Side-chain choices for a nanobody against a Calidithermus PEGA domain protein

The starting design is a 113-residue nanobody that sits against the strands and C-terminal tail of a PEGA domain protein from Calidithermus, mainly using CDR1 and CDR3. All structures and binding effects here are computed, and none has been measured.

Target sequence: MKRQPWFVLPVVFLLSLAGCAPTTRAPAAEPPSNPPPSFRLHVTNLCSFSVRVYLDGVARGSVTPNRSLRLEGITPGEHTLLAEGLGAGQGQRLERKWLFDQDREWTLCAR

Starting nanobody: DVQLQASGGGSVQAGGSLRLSCVASQNLGFVYYTGWYRQVPGSQRERVALIKGGKIEYAGSVEGRFTISRDNAKNSIYLQMNNLKPEDSAVYYCRARIDQSYWGQGTQVTVSS

The predicted pose of the binder on its target:
Amino acid sequence: MKRQPWFVLPVVFLLSLAGCAPTTRAPAAEPPSNPPPSFRLHVTNLCSFSVRVYLDGVARGSVTPNRSLRLEGITPGEHTLLAEGLGAGQGQRLERKWLFDQDREWTLCAR
Amino acid sequence: DVQLQASGGGSVQAGGSLRLSCVASQNLGFVYYTGWYRQVPGSQRERVALIKGGKIEYAGSVEGRFTISRDNAKNSIYLQMNNLKPEDSAVYYCRARIDQSYWGQGTQVTVSS
Repeated sequence: MKRQPWFVLPVVFLLSLAGCAPTTRAPAAEPPSNPPPSFRLHVTNLCSFSVRVYLDGVARGSVTPNRSLRLEGITPGEHTLLAEGLGAGQGQRLERKWLFDQDREWTLCAR
Repeated sequence: DVQLQASGGGSVQAGGSLRLSCVASQNLGFVYYTGWYRQVPGSQRERVALIKGGKIEYAGSVEGRFTISRDNAKNSIYLQMNNLKPEDSAVYYCRARIDQSYWGQGTQVTVSS
């Protein structure tokens, strides 16, 4: 009874089929067959001070003078963008609501 | 989004005064400049007064008669117009240049002789 490796092979075959049922884990999201559109925002800072950028209340990064920040993976639809001045720019803020149906550019302190 | 609301226009006799107001829908951070423009039908919109980096510019035709000011606590830009002339009759538009240009809807000024 301690050595039945080939008698267990049919049962292991059935167990391997039963063991292929991933019912105990959260379903992994399958990649979409057509990836949903996602958009980019290219933020350019022409201010003399650094700026922090928020998307829908979440800080996405800071950008120093004369540099750019790219936000990616923006879902289609309306989003709220906030720019907040840092250091010498403290107290400066600009809020935009933007419909993302294409990639967007945002230039701060634009001439 | 940034929206500008212009008001304070009306009809006055020559030599009279008006004060235009422009109220923004949010505090105006990152402003490159603010100003007032005017347009007579059939003509191009012309710059009247500008605040840029704390410096003020006026069109020569209004210098000494008009005063632009800004009140950040009220999100407002003003144009005090004194000694008005019939030539000052126009639609007046406020502008804020930030990440783009934002324009008020205009307010009519009519100066009769």

Numbering is sequential along each chain, with no antibody scheme, and residues belong to the nanobody unless marked as the target's. In CDR1, Phe30 fills a largely hydrophobic pocket. In CDR3, Asp99 meets target Arg96, as do Tyr102 and the framework's Asp1. Tyr32, Arg97 and Ile98 hold the target's tail. Each round modifies the baseline, meaning the best design so far.

Round 1 is F30M+Y32V+I98Q. Phe30 occupies the pocket, Tyr32 lies against target Ala110 and Arg111, and Ile98 touches target Leu94 and pairs with the target's Ala110 backbone. The combination is predicted to impair binding. Met30 still fills the pocket, Val32 touches target Cys109 and Ala110, and Gln98 trades its backbone pairing for hydrogen bonds to target Trp106 and Thr107. Asp99 loses its own bond to that tryptophan, so the new contacts may displace better ones.

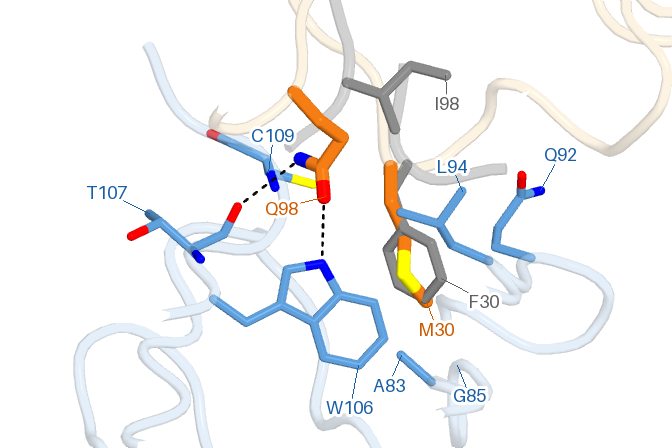
F30M and I98Q near target Ala83, Leu94, Trp106 and Cys109, with old side chains gray, new ones orange and target residues blue. Here and below, any dashes link polar atoms that lie close in one sampled model; a bond that most other predictions lack is treated as absent in the text.

Round 2 tries Y32F+D99N. Tyr32 hydrogen-bonds to target Arg111, while Asp99 forms a salt bridge with target Arg96 and a hydrogen bond with target Trp106. Predicted binding is severely impaired, and the variant cannot be placed reliably. Both substitutions roughly preserve shape, which points to the missing charge, the missing hydroxyl or both.

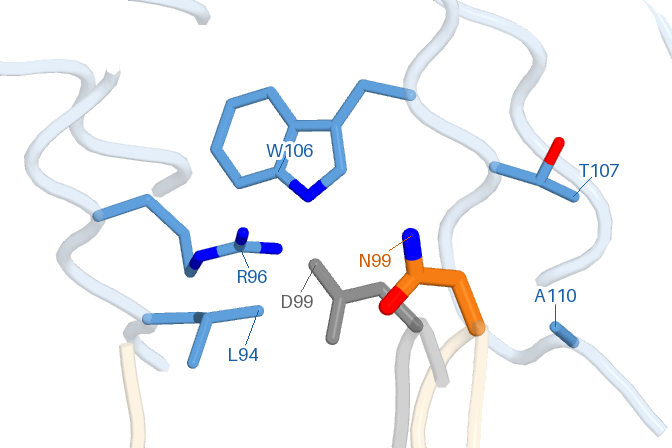
D99N laid onto the baseline pose, near target Leu94, Arg96 and Trp106.

In round 3, F30G+Y102M replaces the pocket ring and a tyrosine that hydrogen-bonds to target Arg96. This is predicted to impair binding greatly. No dependable complex emerges, but glycine would presumably leave the pocket empty, and methionine lacks tyrosine's hydroxyl.

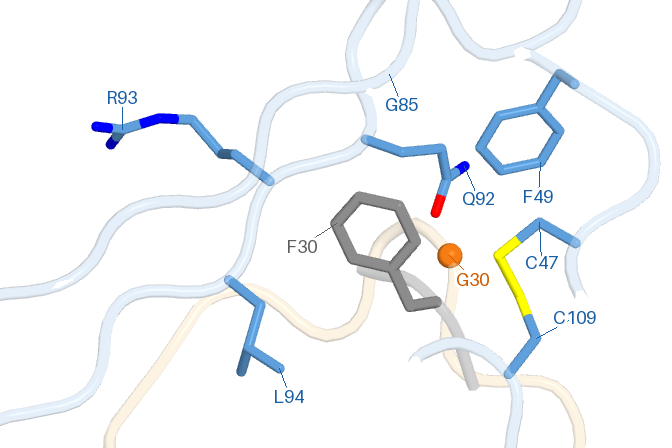
F30G laid onto the baseline pose, among target Cys47, Phe49, Leu94 and Cys109.

Round 4 brings Q26L+Y32W. Gln26 hydrogen-bonds to the backbone of target Glu95, and Tyr32 to target Arg111. The prediction is a large impairment. Leu26 now touches target Leu94, and Trp32 rests against target Cys109 and Arg111. Both hydrogen bonds are gone, and the new packing apparently does not compensate.

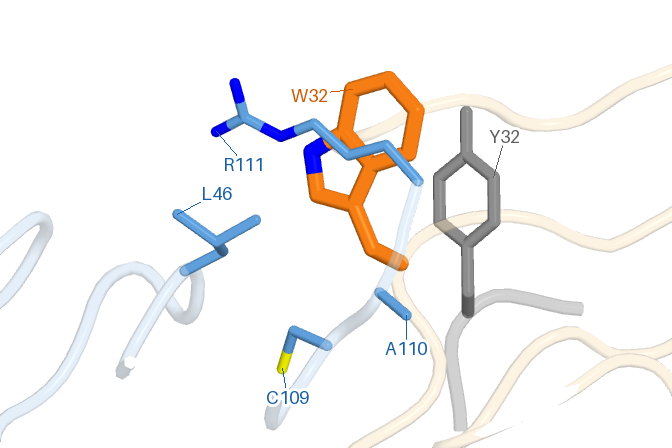
Y32W beside target Cys109, Ala110 and Arg111.

Round 5 pairs Q26R+D99L, changing the partner of the target's Glu95 backbone and the aspartate held by target Arg96 and Trp106. Binding is expected to be badly impaired, and the modelled placement is unreliable. Leucine cannot form the salt bridge, a plausible cause, though Arg26 may contribute.

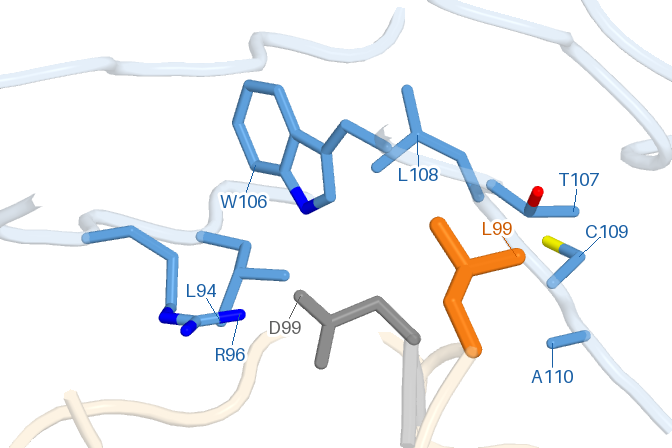
D99L laid onto the baseline pose, near target Leu94, Arg96 and Trp106.

Round 6 is N27I+G29T. Asn27 only grazes target Arg93, while Gly29 pairs with it backbone to backbone. These substitutions are predicted to impair binding. Ile27 stays peripheral, and Thr29 touches target Gln92 while still bonding to the target's Arg93 backbone. The contacts offer no clear explanation, although the loop may prefer glycine's flexibility.

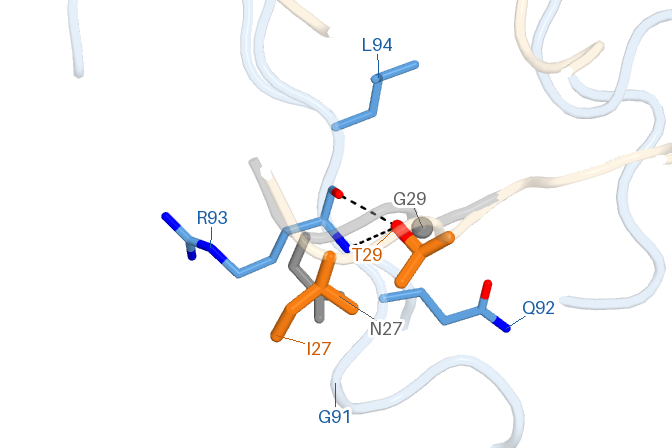
G29T and N27I beside target Gln92, Arg93 and Leu94.

Round 7 tests R97Y+D99E. Arg97 lies along target Arg111 and bonds to its backbone, and Asp99 links target Arg96 and Trp106. Computed binding is strongly impaired, with no trustworthy geometry to inspect. Glutamate keeps the charge but may be too long, or the ring at 97 may fit poorly.

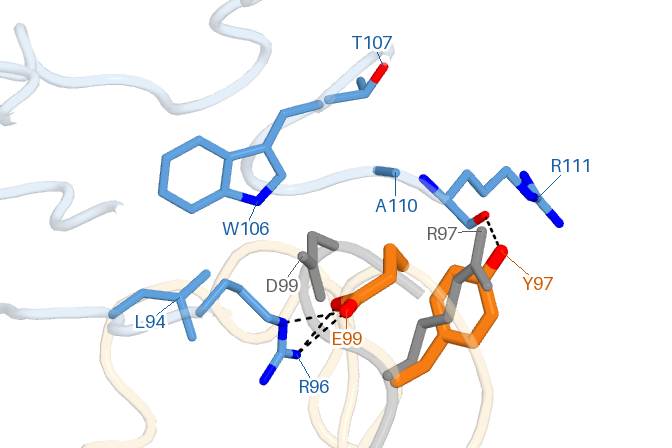
D99E and R97Y with target Arg96, Trp106 and Arg111.

Round 8 combines F30Y+R97D+I98W, altering the pocket residue and the CDR3 contacts with target Arg111 and Leu94. It is predicted to impair binding sharply. Tyr30 retains only target Phe49 and Gln92, Asp97 has no lasting contact, and Trp98 touches target Leu94 without the old backbone pairing. A hydroxyl may be hard to bury in the pocket, or the bulk at 98 may shift the loops.

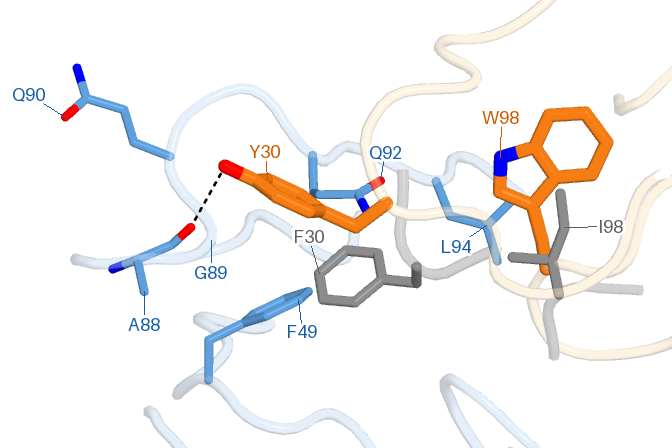
F30Y and I98W near target Phe49, Gln92 and Leu94, with the old binder laid onto the new pose.

Round 9 makes Y33F+K55R, at CDR1 and CDR2 positions that have no persistent contact with the target. The pair is predicted to improve binding and becomes the baseline. Neither new residue engages the target either, so contacts do not explain the gain. An effect on loop shape is possible.

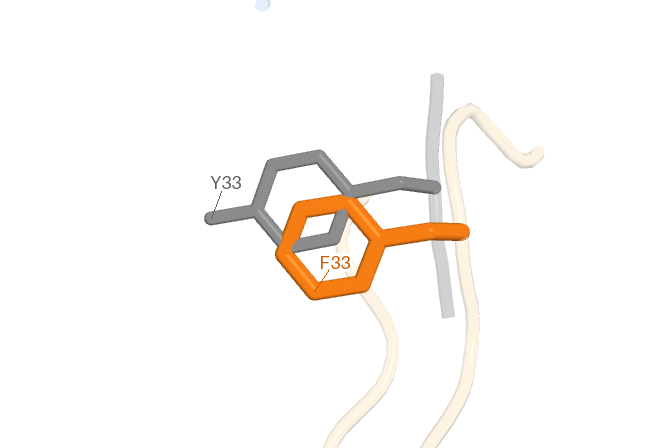
Y33F, with no target residue close enough to draw.

Round 10 is F30H+Y32E+R97S. In this baseline Phe30 remains in the pocket, Tyr32 leans on target Arg111, and Arg97 bonds to that residue's backbone. A severe impairment of binding is predicted, without a settled arrangement. Polar histidine may suit the pocket poorly, but both tail contacts change too.

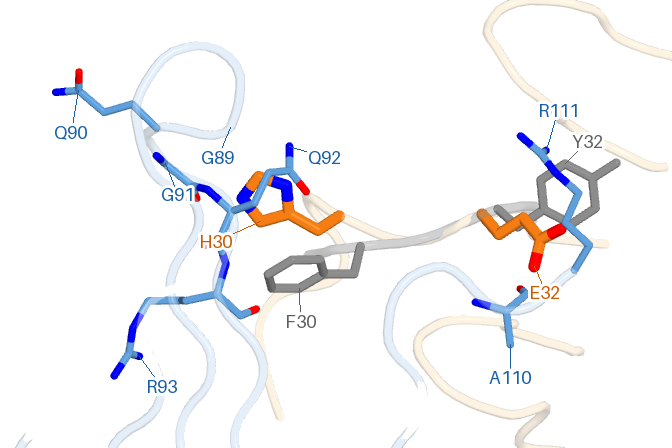
F30H and Y32E laid onto the baseline pose, near target Gln92, Arg93 and Arg111.

Round 11 tries Y32T+I56T. Tyr32 rests on target Arg111, while Ile56 in CDR2 makes no regular contact. Predicted binding improves, and both substitutions are carried forward. Thr32 touches target Ala110 and hydrogen-bonds to the backbone of target Cys109 and Ala110, while Thr56 stays out of contact. Elsewhere, Asp1 gains a bond to the target's Lys97 backbone and Gly29 loses its backbone pairing. A short polar side chain seems well matched to the tail, though its effect is not isolated.

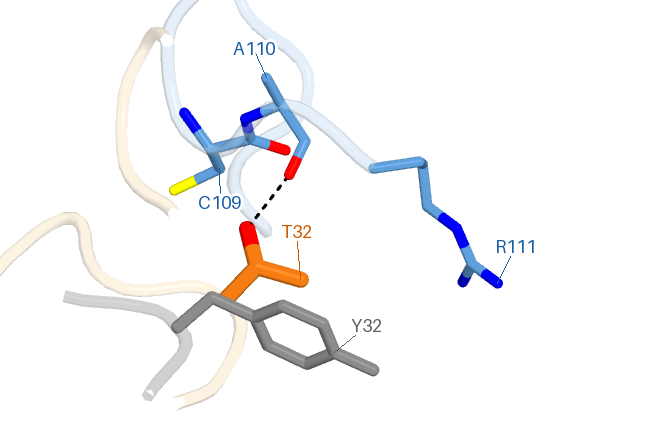
Y32T beside target Cys109, Ala110 and Arg111.

In round 12 the substitutions are K52R+R97L. Lys52 in CDR2 sits near the like charge of target Arg111, and Arg97 touches target Ala110 and Arg111, bonding to the latter's backbone. Predicted binding is essentially unchanged, so the baseline stays. Arg52 has no stable contact, and Leu97 keeps the packing without the hydrogen bond, suggesting that position 97 can do without a positive charge.

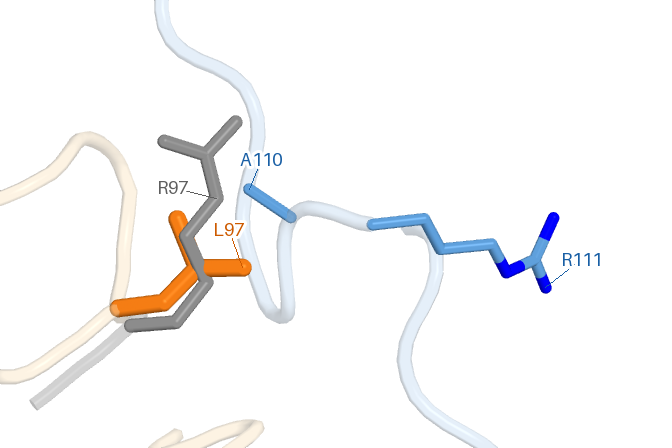
R97L against target Ala110 and Arg111.

Round 13 applies F30W+T32G+R97K to the pocket residue and two residues holding the target's tail. This is predicted to impair binding heavily. Trp30 enters the pocket but misses target Glu84, Gly85 and Cys109, Gly32 lets go of the tail, and Lys97 keeps only target Arg111. A poorer pocket fit and the loss of threonine's hydrogen bonds are both plausible costs.

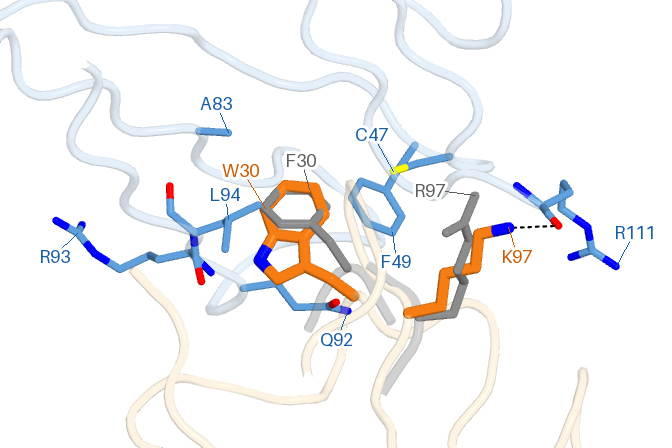
F30W and R97K with target Phe49, Ala83, Leu94 and Arg111.

Round 14 is R97L+Y102H. Arg97 lies against target Ala110 and Arg111, and Tyr102 bonds to target Arg96. Modelled binding is impaired, even though Leu97 keeps the packing and His102 the hydrogen bond. Since R97L appears tolerated in round 12, suspicion falls on histidine, perhaps a poorer partner for arginine.

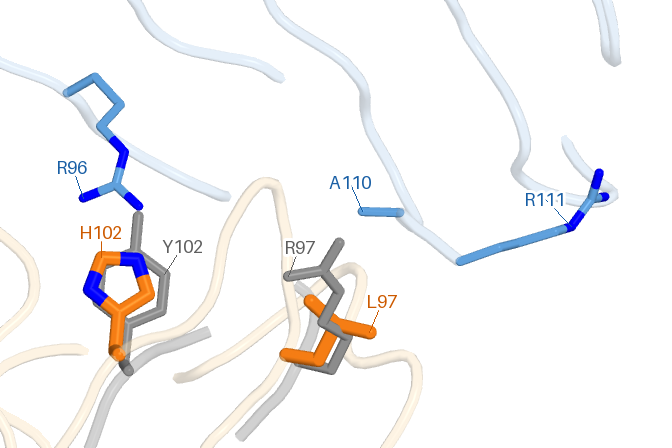
R97L and Y102H with target Arg96, Ala110 and Arg111.

Round 15 combines V31I+R97L+I98V. Val31 has no consistent contact, Arg97 lies along the tail, and Ile98 touches target Leu94 and pairs with the backbone of target Cys109 and Ala110. The set is predicted to improve binding and becomes the baseline. Ile31 stays off the target, Leu97 keeps the tail packing, and Val98 retains target Leu94 and Ala110. Gly29 regains its bond to target Arg93. The loops may settle better, but no single substitution can take the credit.

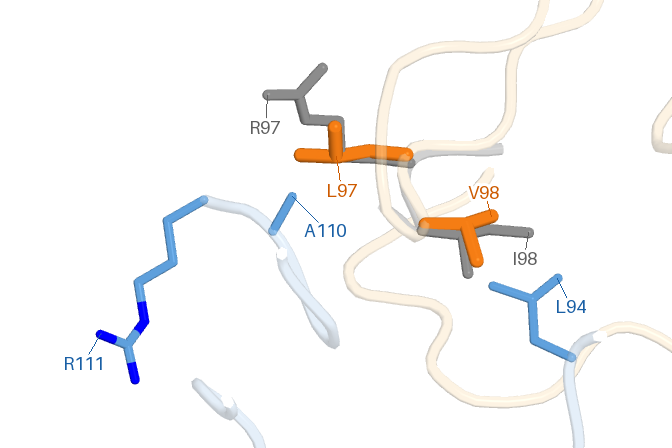
I98V and R97L beside target Leu94, Ala110 and Arg111.

Round 16 tests L97D+V98I. Leu97 rests on target Ala110 and Arg111, and Val98 on target Leu94. Binding is predicted to be greatly impaired. Ile98 recovers its earlier contacts, but Asp97 hardly reaches target Arg111. Isoleucine serves in earlier baselines, so lost packing at 97 is the likelier cause, despite aspartate's complementary charge.

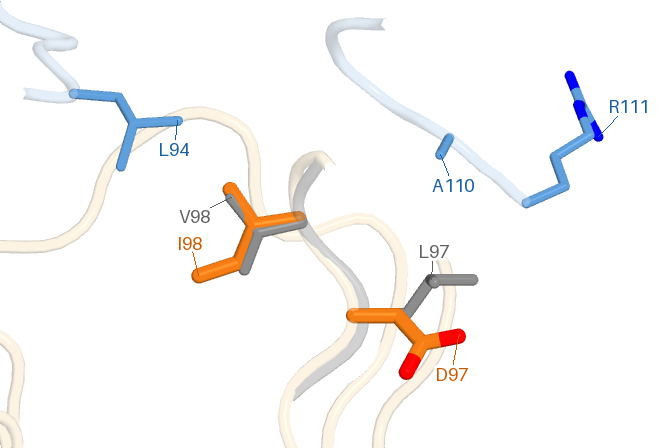
V98I and L97D beside target Leu94, Ala110 and Arg111.

Round 17 makes G54D+L97F+V98I, changing the same two CDR3 contacts and a CDR2 glycine with no steady partner. The computed result is a large impairment. Asp54 stays out of contact and Phe97 still touches the tail, but Ile98 lacks the backbone bond to target Ala110, and Asp1 loses its packing against target Arg96. The ring may nudge CDR3 out of place, or CDR2 may need its glycine.

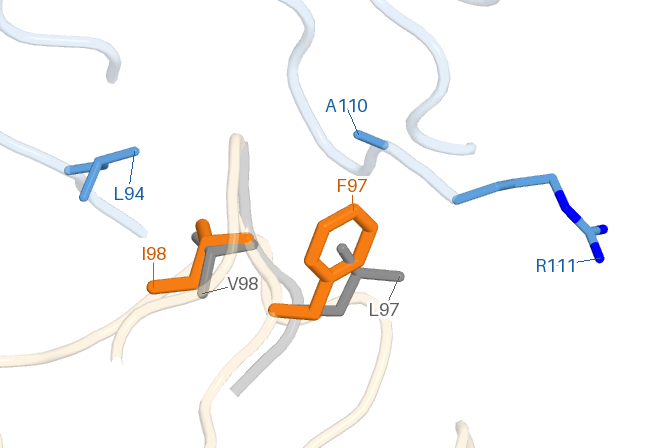
V98I and L97F near target Leu94, Ala110 and Arg111.

Round 18 is L28Y+V98I+Q100N. Leu28 brushes target Arg93 and Leu94, Val98 holds target Leu94 and Ala110, and Gln100 skims target Arg96 and Ala110. Together they are predicted to impair binding severely. Tyr28 and Ile98 keep much the same contacts, and Asn100 loses only marginal ones, which leaves the size of the drop unexplained.

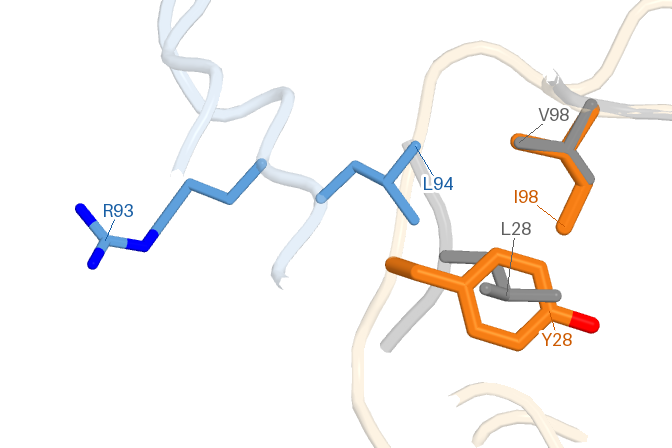
V98I and L28Y near target Arg93 and Leu94.

Round 19 tries N27D+F30K+Y102L. Asn27 grazes target Arg93, Phe30 fills the pocket, and Tyr102 bonds to target Arg96. Predicted binding is strongly impaired, and no credible placement is found. Burying lysine's charge would probably be costly, and leucine cannot replace tyrosine's hydrogen bond.

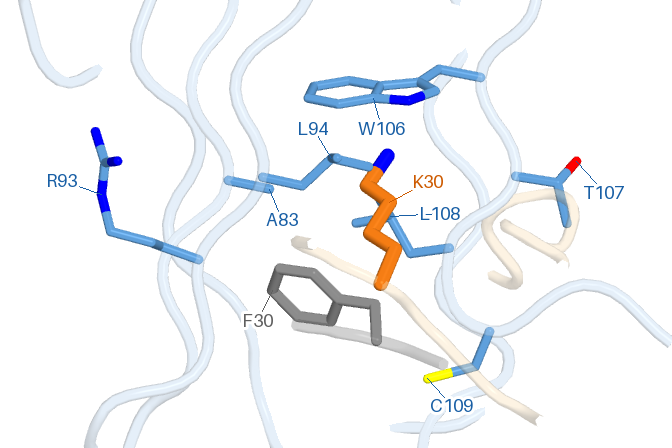
F30K laid onto the baseline pose, near target Ala83, Leu94, Trp106 and Cys109.

The best design overall comes from round 15 and carries V31I+Y32T+Y33F+K55R+I56T+R97L+I98V. These substitutions are predicted to improve binding greatly over the start, and the interface is modelled with confidence.

Final nanobody: DVQLQASGGGSVQAGGSLRLSCVASQNLGFITFTGWYRQVPGSQRERVALIKGGRTEYAGSVEGRFTISRDNAKNSIYLQMNNLKPEDSAVYYCRALVDQSYWGQGTQVTVSS

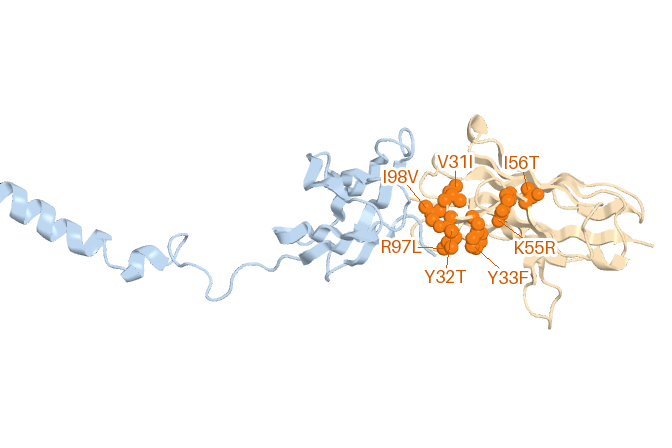
The whole final complex, with the target pale blue, the binder pale orange and side chains that differ from the start as orange spheres.

The predictions favor phenylalanine at position 30, in the pocket lined by target Cys47, Phe49, Val51, Ala83, Leu94 and Cys109. They also favor keeping Asp1, Asp99 and Tyr102 around target Arg96, and Gln26 and Gly29 along the backbone of the same target strand. At the tail they prefer modestly sized side chains: a hydrogen-bonding threonine at 32, and aliphatic leucine and valine at 97 and 98. Each predicted gain also includes a substitution outside the contact surface, so supporting positions deserve attention.

Every variant that replaces Phe30, Asp99 or Tyr102 fares worse in the predictions, as does every one with aspartate or an aromatic ring at 97. Because substitutions always come in groups, these are patterns, not isolated effects. They argue against emptying the pocket or making it polar, disturbing the partners of target Arg96, and adding aromatic bulk against the tail.